The target is a YtkA-like domain-containing protein from a viral metagenome, possibly one domain of a longer chain: MANSYLKGQTIKIEGRFSENGTAVDPAIVYVRTLNPANVAVDHAYGALPNDVTKVAAGHYRYDLLLDVSGTWTYRVEGAGTHVTAMEGVVTAHAPAWALW

The starting binder is a 120-residue nanobody: QVQLQESGGGLVQAGGSLRLSCAASGSGYIILFMGWYRQAPGKEREFVAGIDSQGTLYYADSVKGRFTISRDNDTVYLQMNSLKPEDTAVYYCAAHVLETRGPRRIRDYWGQGTQVTVSS

Backbone model:
Amino acid sequence: MANSYLKGQTIKIEGRFSENGTAVDPAIVYVRTLNPANVAVDHAYGALPNDVTKVAAGHYRYDLLLDVSGTWTYRVEGAGTHVTAMEGVVTAHAPAWALW
Amino acid sequence: QVQLQESGGGLVQAGGSLRLSCAASGSGYIILFMGWYRQAPGKEREFVAGIDSQGTLYYADSVKGRFTISRDNDTVYLQMNSLKPEDTAVYYCAAHVLETRGPRRIRDYWGQGTQVTVSS
């Protein structure tokens, strides 16, 4: 996965959950995003605005709009019945025309 | 903030039934998962039963077929049938919520616990 993007791009954040090789659905699935200004937001499957989707058993997706230039971090987390997590980091660069 | 109010515990003979309830109150939250955990003396807290925001029901293997969880709005009920002495524990209600005021953040809330005692 590329780690560098342009401000204004949308990236796909995906989480896959399994137990003993079999896909499982945790009771709680959410994506935590931390933008370059240190603002953390939690996006939960099953909560409005319904921005986390279940693609298939054990497979979830969140489309993150990189609306601030800089370093973004994210965490995909299962909780409740199946506790697990993964993290990632991406960088959004200002477009060249915005430097003028 | 969410407050949880538990009720329904007590003493019962083996083979008997109890119904626990837990009402969530407060403002600025969406309940993602709500349910029950239990802790017997000298043991770790263990999951018992829960229900998520999609209506999916979850049960520990040790209670399947005997316990039934249900929800009405922000109140969760645990019907416990065919109780056994090994079900004796303090039962805790827990709610995992998405707080919607301020930054959207997931928080866990716990009740004070209610004692369930099953005599042989």
């Amino acid at each position: 996965m590329a780690n560098s993007y342009l401000k204004g791009q949308t990236i796909k954040i995906e989480g896959r959950f399994s137990e003993n090789g079999t896909a499982v659905d945790p009771a709680i699935v959410y994506v935590r995003t931390l933008n370059p200004a240190n603002v953390a937001v939690d996006h939960a499957y099953g909560a409005l605005p319904n921005d986390v989707t279940k693609v298939a058993a054990g497979h979830y997706r969140y489309d993150l709009l990189l609306d601030v230039s800089g370093t973004w971090t994210y965490r995909v987390e299962g909780a409740g019945t199946h506790v697990t997590a993964m993290e990632g980091v991406v960088t959004a660069h200002a477009p060249a025309w915005a430097l003028w | 903030q969410v407050q949880l109010q538990e009720s329904g515990g007590g003493l019962v003979q083996a083979g008997g039934s109890l119904r626990l309830s837990c009402a969530a109150s407060g403002s600025g939250y969406i309940i993602l998962f709500m349910g029950w955990y239990r802790q017997a003396p000298g043991k770790e807290r263990e999951f018992v039963a829960g229900i998520d925001s999609q209506g999916t029901l979850y049960y520990a293997d040790s209670v399947k077929g005997r316990f039934t969880i249900s929800r009405d709005n922000d109140t969760v009920y645990l019907q416990m049938n065919s109780l056994k002495p090994e079900d004796t524990a303090v039962y805790y209600c827990a709610a995992h919520v998405l707080e919607t005021r301020g930054p959207r953040r997931i928080r866990d809330y716990w009740g004070q616990g209610t004692q369930v005692t099953v005599s042989s």

The site spans the target's strand residues A27, I28, Y30, R32, V39 to D42 and A44, along with loop residues D25, P26, Y45 to P49, G80 and T81. Numbering is sequential along each chain, not by an antibody scheme, and every swap is in the binder. All structures and outcomes here are computed, not measured. The starting binder, which the prediction cannot place reliably on the target, is the first running best.

The first design is R104Q in CDR3, trading a positive side chain for a neutral polar one. With the pose uncertain, R104 has no known partner. The design ranks about level with the start and is no easier to place, so the swap is dropped.

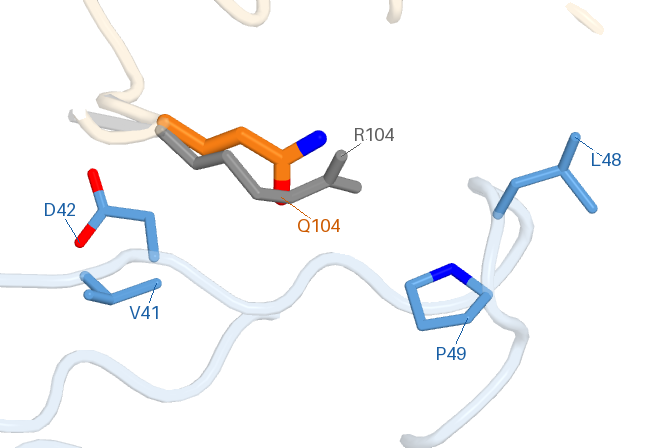
Binder swap R104Q with target V41, D42, L48 and P49, showing the old side chain in gray, the new one in orange and the target in blue. The close-ups each come from a single predicted structure, whose polar contacts are dashed; the text counts only contacts that most of the models share.

T56D adds a negative charge to CDR2, replacing a threonine with no established contacts. It is predicted to be tolerated, but the pose stays unresolved and T56 remains.

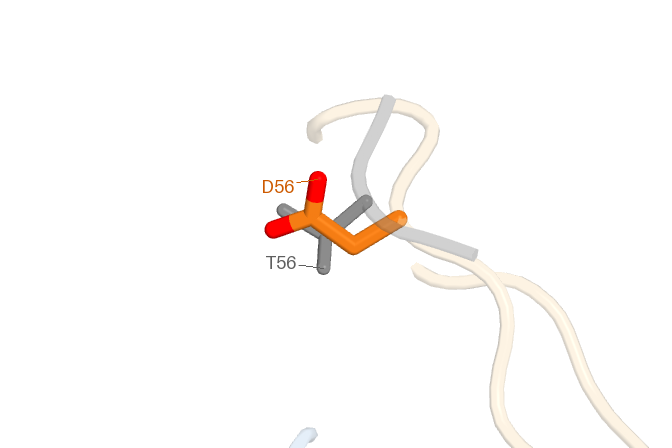
Binder swap T56D, with no target residue near enough to draw.

P103S replaces a rigid CDR3 proline, also without known contacts, with a more flexible serine. The ranking hardly moves and the placement is still uncertain, so the proline stays.

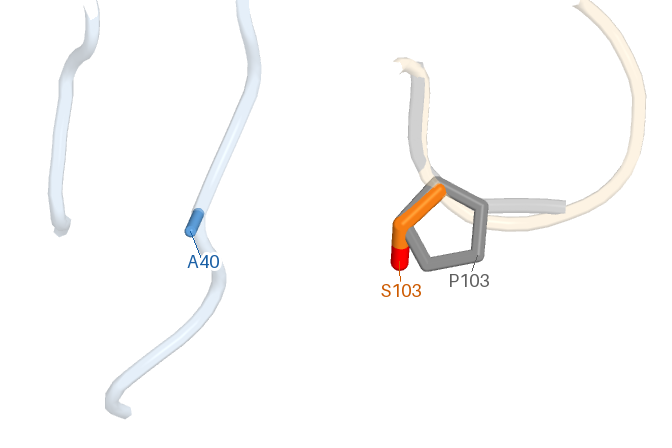
Binder swap P103S with target A40.

Q54L turns a polar CDR2 residue of unknown role into a hydrophobic one. This is expected neither to help nor to hurt. No dependable pose appears, and the swap is set aside.

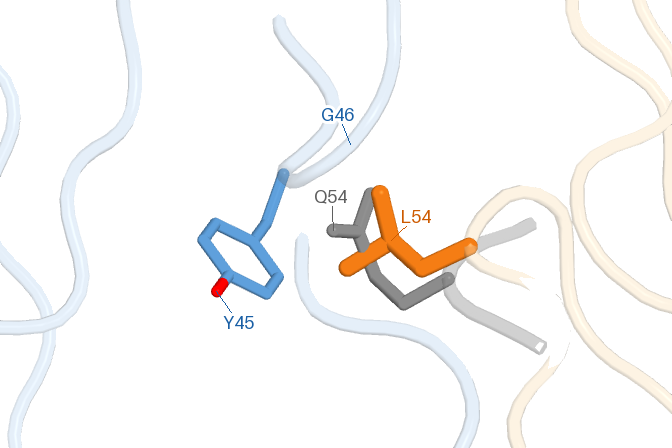
Binder swap Q54L with target Y45 and G46.

I30V and F33Y together remove a carbon from one CDR1 side chain and add a hydroxyl to another, neither with assigned contacts. The pair ranks alongside the start, leaves the pose in doubt and is not kept.

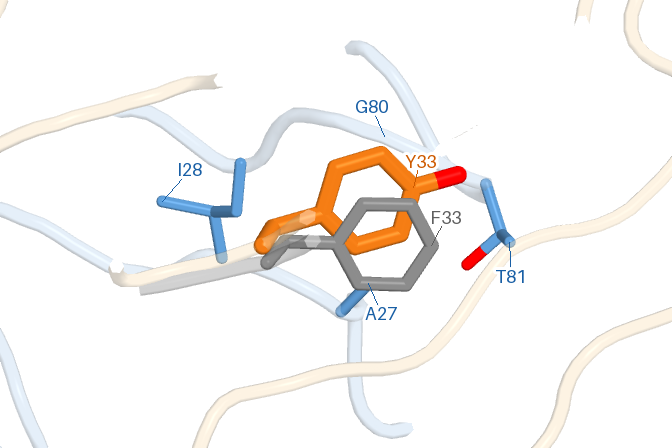
Binder swap F33Y with target A27, I28, G80 and T81.

D52E and S53W enlarge two neighbouring CDR2 residues whose partners are unknown. The design ranks lower and is discarded. Crowding is conceivable, but without a trustworthy pose there are no contacts to explain the drop.

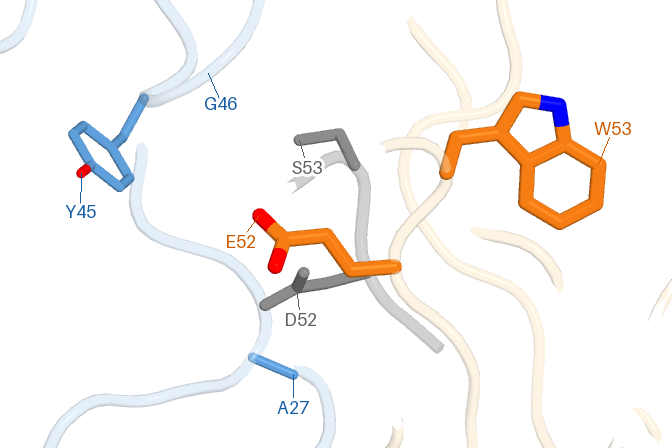
Binder swaps D52E and S53W with target A27, Y45 and G46.

Q54L returns with Y58L, putting leucines at two CDR2 positions that have no settled contacts. The predicted effect is negligible and the binding mode remains unclear, so the start is still the running best.

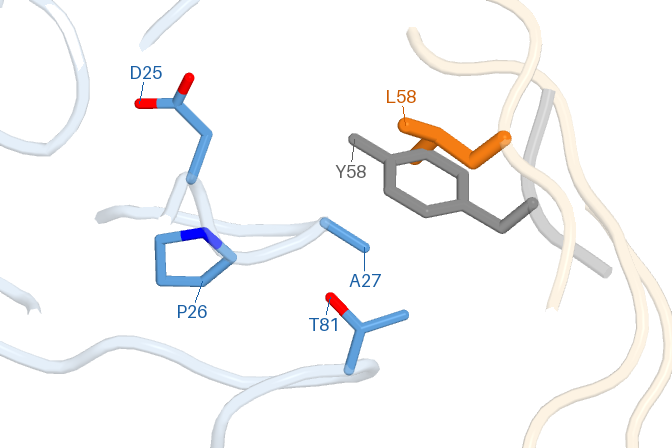
Binder swap Y58L with target D25, P26, A27 and T81.

I106V shortens a CDR3 isoleucine, likewise without assigned contacts, by one carbon. The design ranks far higher and becomes the running best. The binder now has a credible pose, with V106 resting against target Y30 and D42 and making a backbone hydrogen bond to D42. Valine's branched side chain suits an extended backbone and can lie against a tyrosine ring. Isoleucine shares those traits, however, so the contacts do not explain the size of the gain.

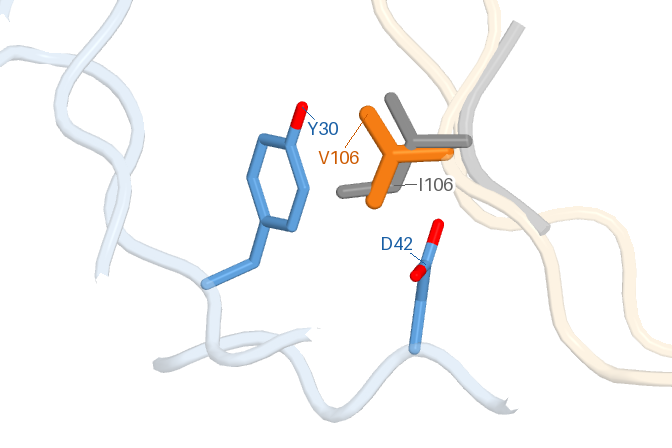
Binder swap I106V with target Y30 and D42.

R105K alters the adjacent CDR3 residue, an arginine that forms a salt bridge with target D42 while lying near the positive target R32. The swap is predicted to be tolerated, with no gain to carry forward. K105 only grazes D42, so perhaps losing the attraction is offset by escaping the repulsion.

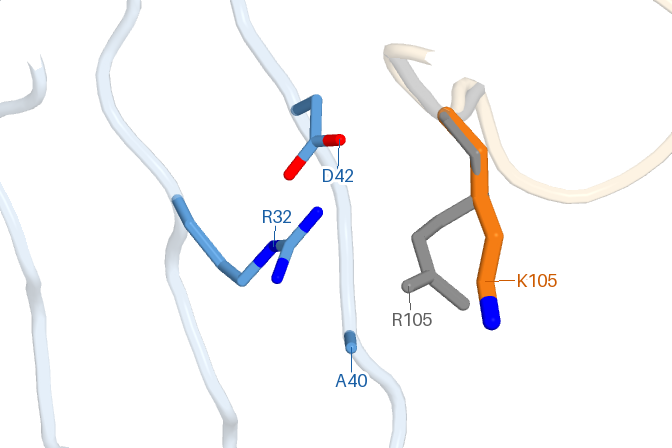
Binder swap R105K with target R32, A40 and D42.

R104P replaces an arginine that shares a backbone-to-backbone hydrogen bond with target D42 and also bonds to the backbone of target L48. The ranking is essentially unchanged, and R104 stays. Proline loses the L48 bond but keeps the one to D42 and leans on target V41, while binder R105 picks up target A40. The main chain seems to matter more here than the side chain.

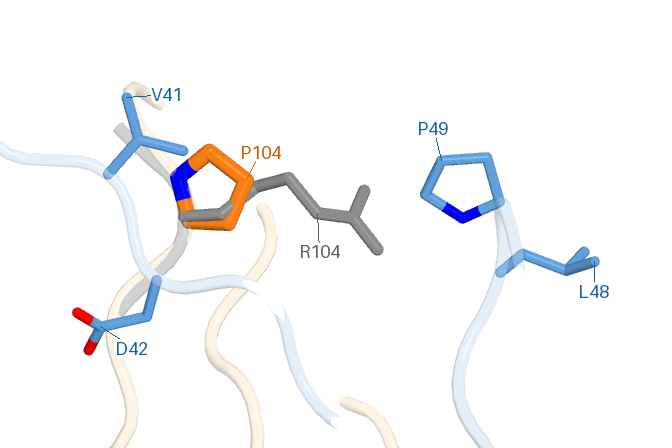
Binder swap R104P with target V41, D42, L48 and P49.

The next design combines G28S in CDR1 with D52N in CDR2. Binder G28 has no lasting contact, and D52 only brushes target A27. The pair is predicted to be advantageous and joins the running best. S28 still has no steady partner, but N52 hydrogen-bonds to the backbone of A27, and binder Q54 settles against target Y45. Asparagine can donate a hydrogen bond where charged aspartate cannot, and is less costly to bury. That is a plausible reason, though neither swap is tested alone.

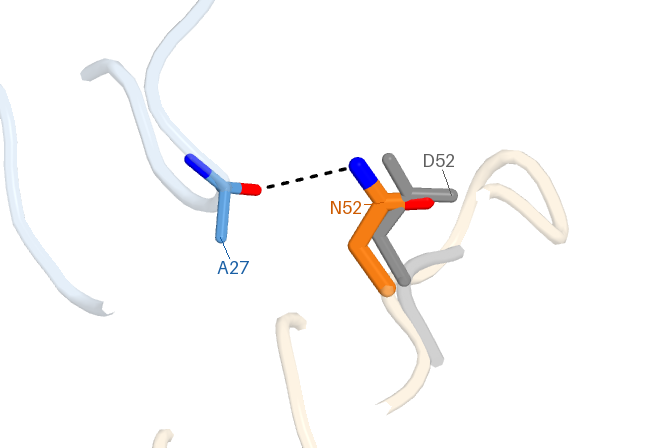
Binder swap D52N with target A27.

S53N comes with R104M. Binder S53 lightly touches target Y45 and G46, while R104 has its bonds to D42 and L48. The design ranks level with the running best and is not adopted. N53 bonds to the backbone of Y45 and lies against G46, M104 retains only the D42 bond, and binder R105 again gains A40. Gains and losses may cancel, or each may be small.

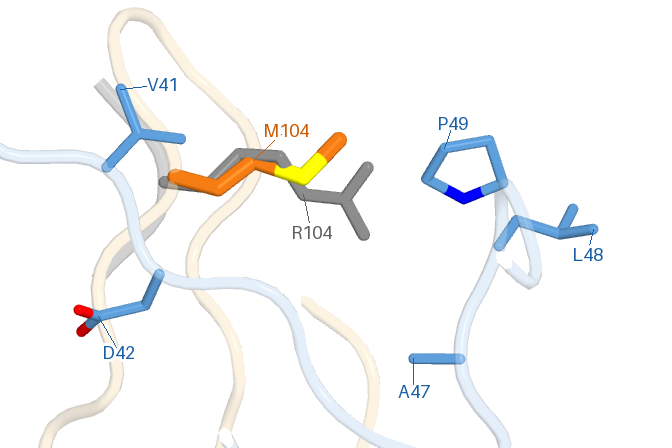
Binder swap R104M with target V41, D42, A47, L48 and P49.

L32H puts a polar ring in place of a CDR1 leucine that sits against target I28 and A44. It is expected to hurt, and the leucine stays. H32 touches target Y30, A44 and A47 but leaves I28, and other contacts shift. Binder I30 loses target A47, N52 loses its A27 bond, and Q54 moves from Y45 to G46. New contacts from binder F47 to target G80 and from S53 to the G46 backbone evidently do not compensate. Leucine probably fits this nonpolar patch in a way that also positions CDR2.

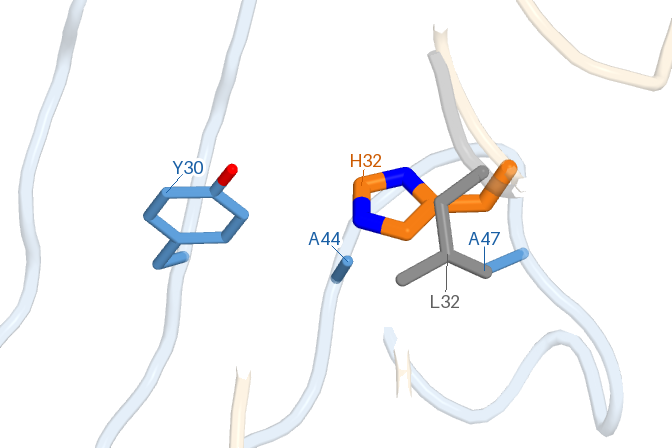
Binder swap L32H with target Y30, A44 and A47, the earlier binder overlaid on the variant's pose.

L32A and V106I shrink that leucine and restore the original isoleucine, where valine touches target Y30 and D42. This design ranks far lower and is dropped. A32 scarcely reaches target A44 and A47, and the surrounding contacts shift just as they do with histidine, again suggesting that leucine seats the binder. I106 keeps valine's contacts and adds A44, so it can fit. The earlier result for I106V suggests it may still contribute to the loss, but its share cannot be separated here.

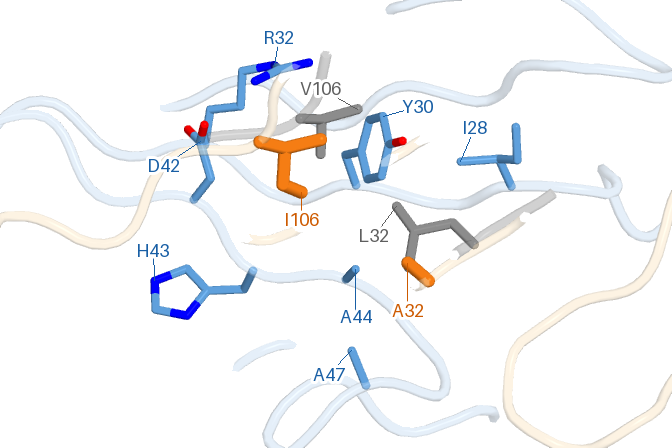
Binder swaps V106I and L32A with target I28, Y30, R32, D42, H43, A44 and A47.

S53I puts a branched hydrocarbon where serine makes only glancing contact with target Y45 and G46. The design ranks higher and takes over as the running best. I53 nestles against target G46 and A47. Glycine and alanine leave a shallow surface exposed, which a medium-sized hydrophobic side chain probably covers better than serine or asparagine. Tryptophan's earlier showing hints at a size limit, though it came with D52E and an uncertain pose.

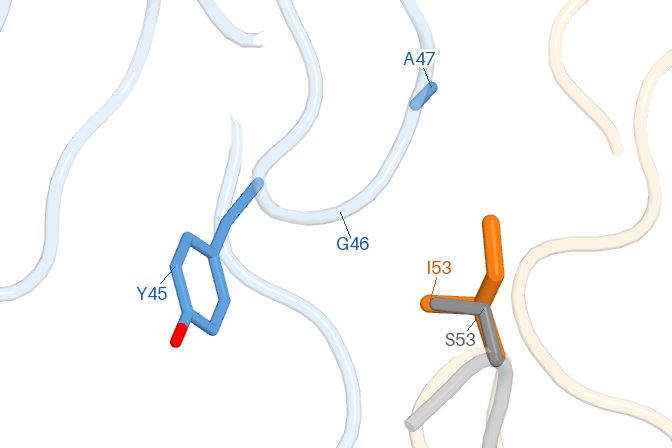
Binder swap S53I with target Y45, G46 and A47.

R105K is tried on this new background, where the arginine rests on target A40, pairs with D42 and lies near R32. Again the ranking holds steady, and the arginine is retained. Lysine makes only faint contact with A40 and D42, suggesting that arginine's interactions add little on balance.

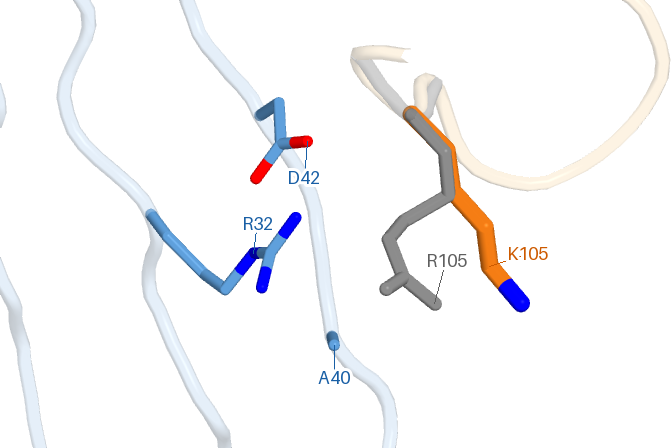
Binder swap R105K with target R32, A40 and D42.

Y58M and R104V change a CDR2 tyrosine that lies on target A27 and T81, and the arginine bonded to D42 and L48. The pair is predicted to be damaging and is left behind. M58 keeps A27 but loses T81, while V104 keeps the D42 bond, loses L48 and touches V41. Proline makes the same trade at 104 without penalty, so the loss of tyrosine's broad ring is the likelier cause, though it is not isolated.

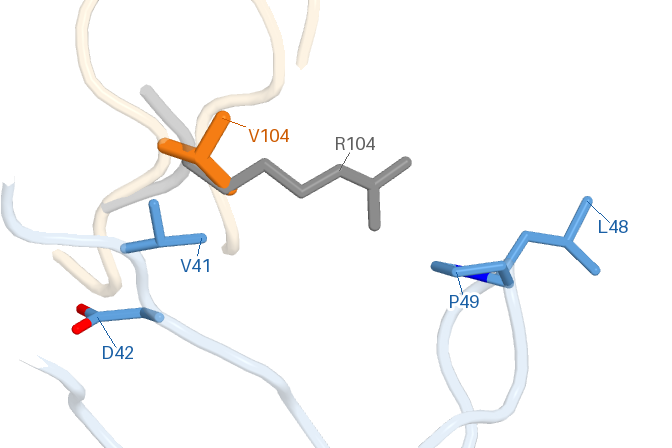
Binder swap R104V with target V41, D42, L48 and P49.

R105D reverses the charge of the arginine that touches target A40 and sits by R32 and D42. It is predicted to be tolerated, without displacing the running best. D105 forms a salt bridge with R32 and now lies near the like charge of D42. With both charges nearby, either sign seems to earn one attraction and one repulsion.

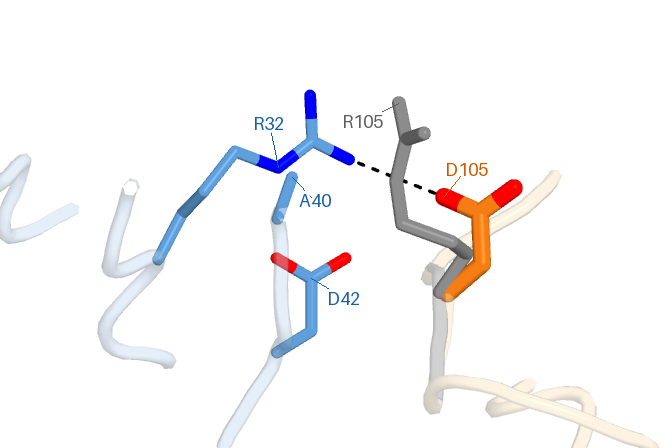
Binder swap R105D with target R32, A40 and D42.

R105W and V106W place two tryptophans in CDR3, replacing the arginine beside target R32, A40 and D42 and the valine on Y30 and D42. The swaps are expected to hurt badly and are not kept. The binder can no longer be placed with confidence. The rings may be too bulky for this stretch to lie along the target strand, but neither can be blamed individually.

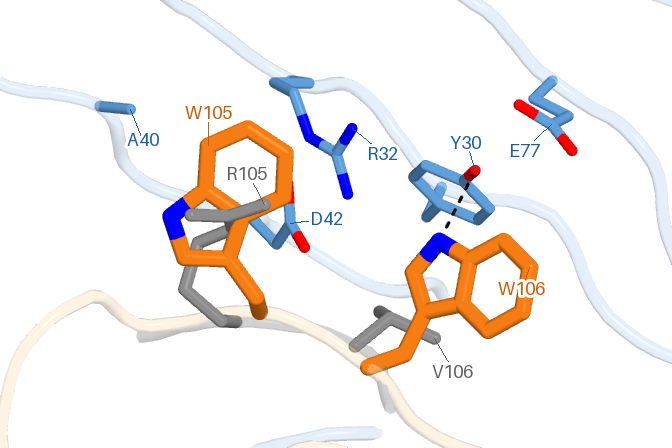
Binder swaps V106W and R105W with target Y30, R32, A40, D42 and E77.

The best design overall carries G28S, D52N, S53I and I106V. It ranks far higher than the start, with a moderately confident predicted interface: QVQLQESGGGLVQAGGSLRLSCAASGSSYIILFMGWYRQAPGKEREFVAGINIQGTLYYADSVKGRFTISRDNDTVYLQMNSLKPEDTAVYYCAAHVLETRGPRRVRDYWGQGTQVTVSS

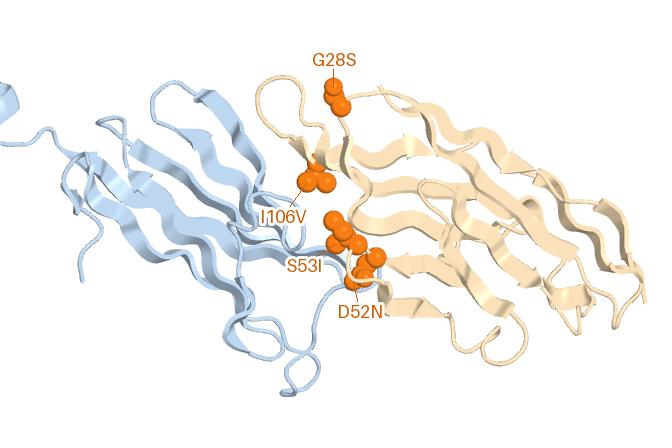
The whole final complex, with the target in pale blue, the binder in pale orange and side chains that differ from the start as orange spheres.

For this target, the predictions favor a CDR3 whose backbone bonds to target D42 at binder positions 104 and 106, with a compact valine at 106 against target Y30. The side chain at 104 appears adaptable, and 105 accepts either charge. In CDR1 they favor leucine at 32 on target I28 and A44, accompanied in the model by binder I30 on target A47 and F33 on A27 and I28. In CDR2 they favor a medium-sized hydrophobe at 53 over target G46 and A47. Paired swaps lend weaker support to a neutral hydrogen-bond donor at 52, facing the A27 backbone, and an aromatic ring at 58 across A27 and T81. They disfavor a polar ring at 32 and, within the pairs tried, alanine at 32, isoleucine at 106 and added bulk at 52 and 53 or at 105 and 106.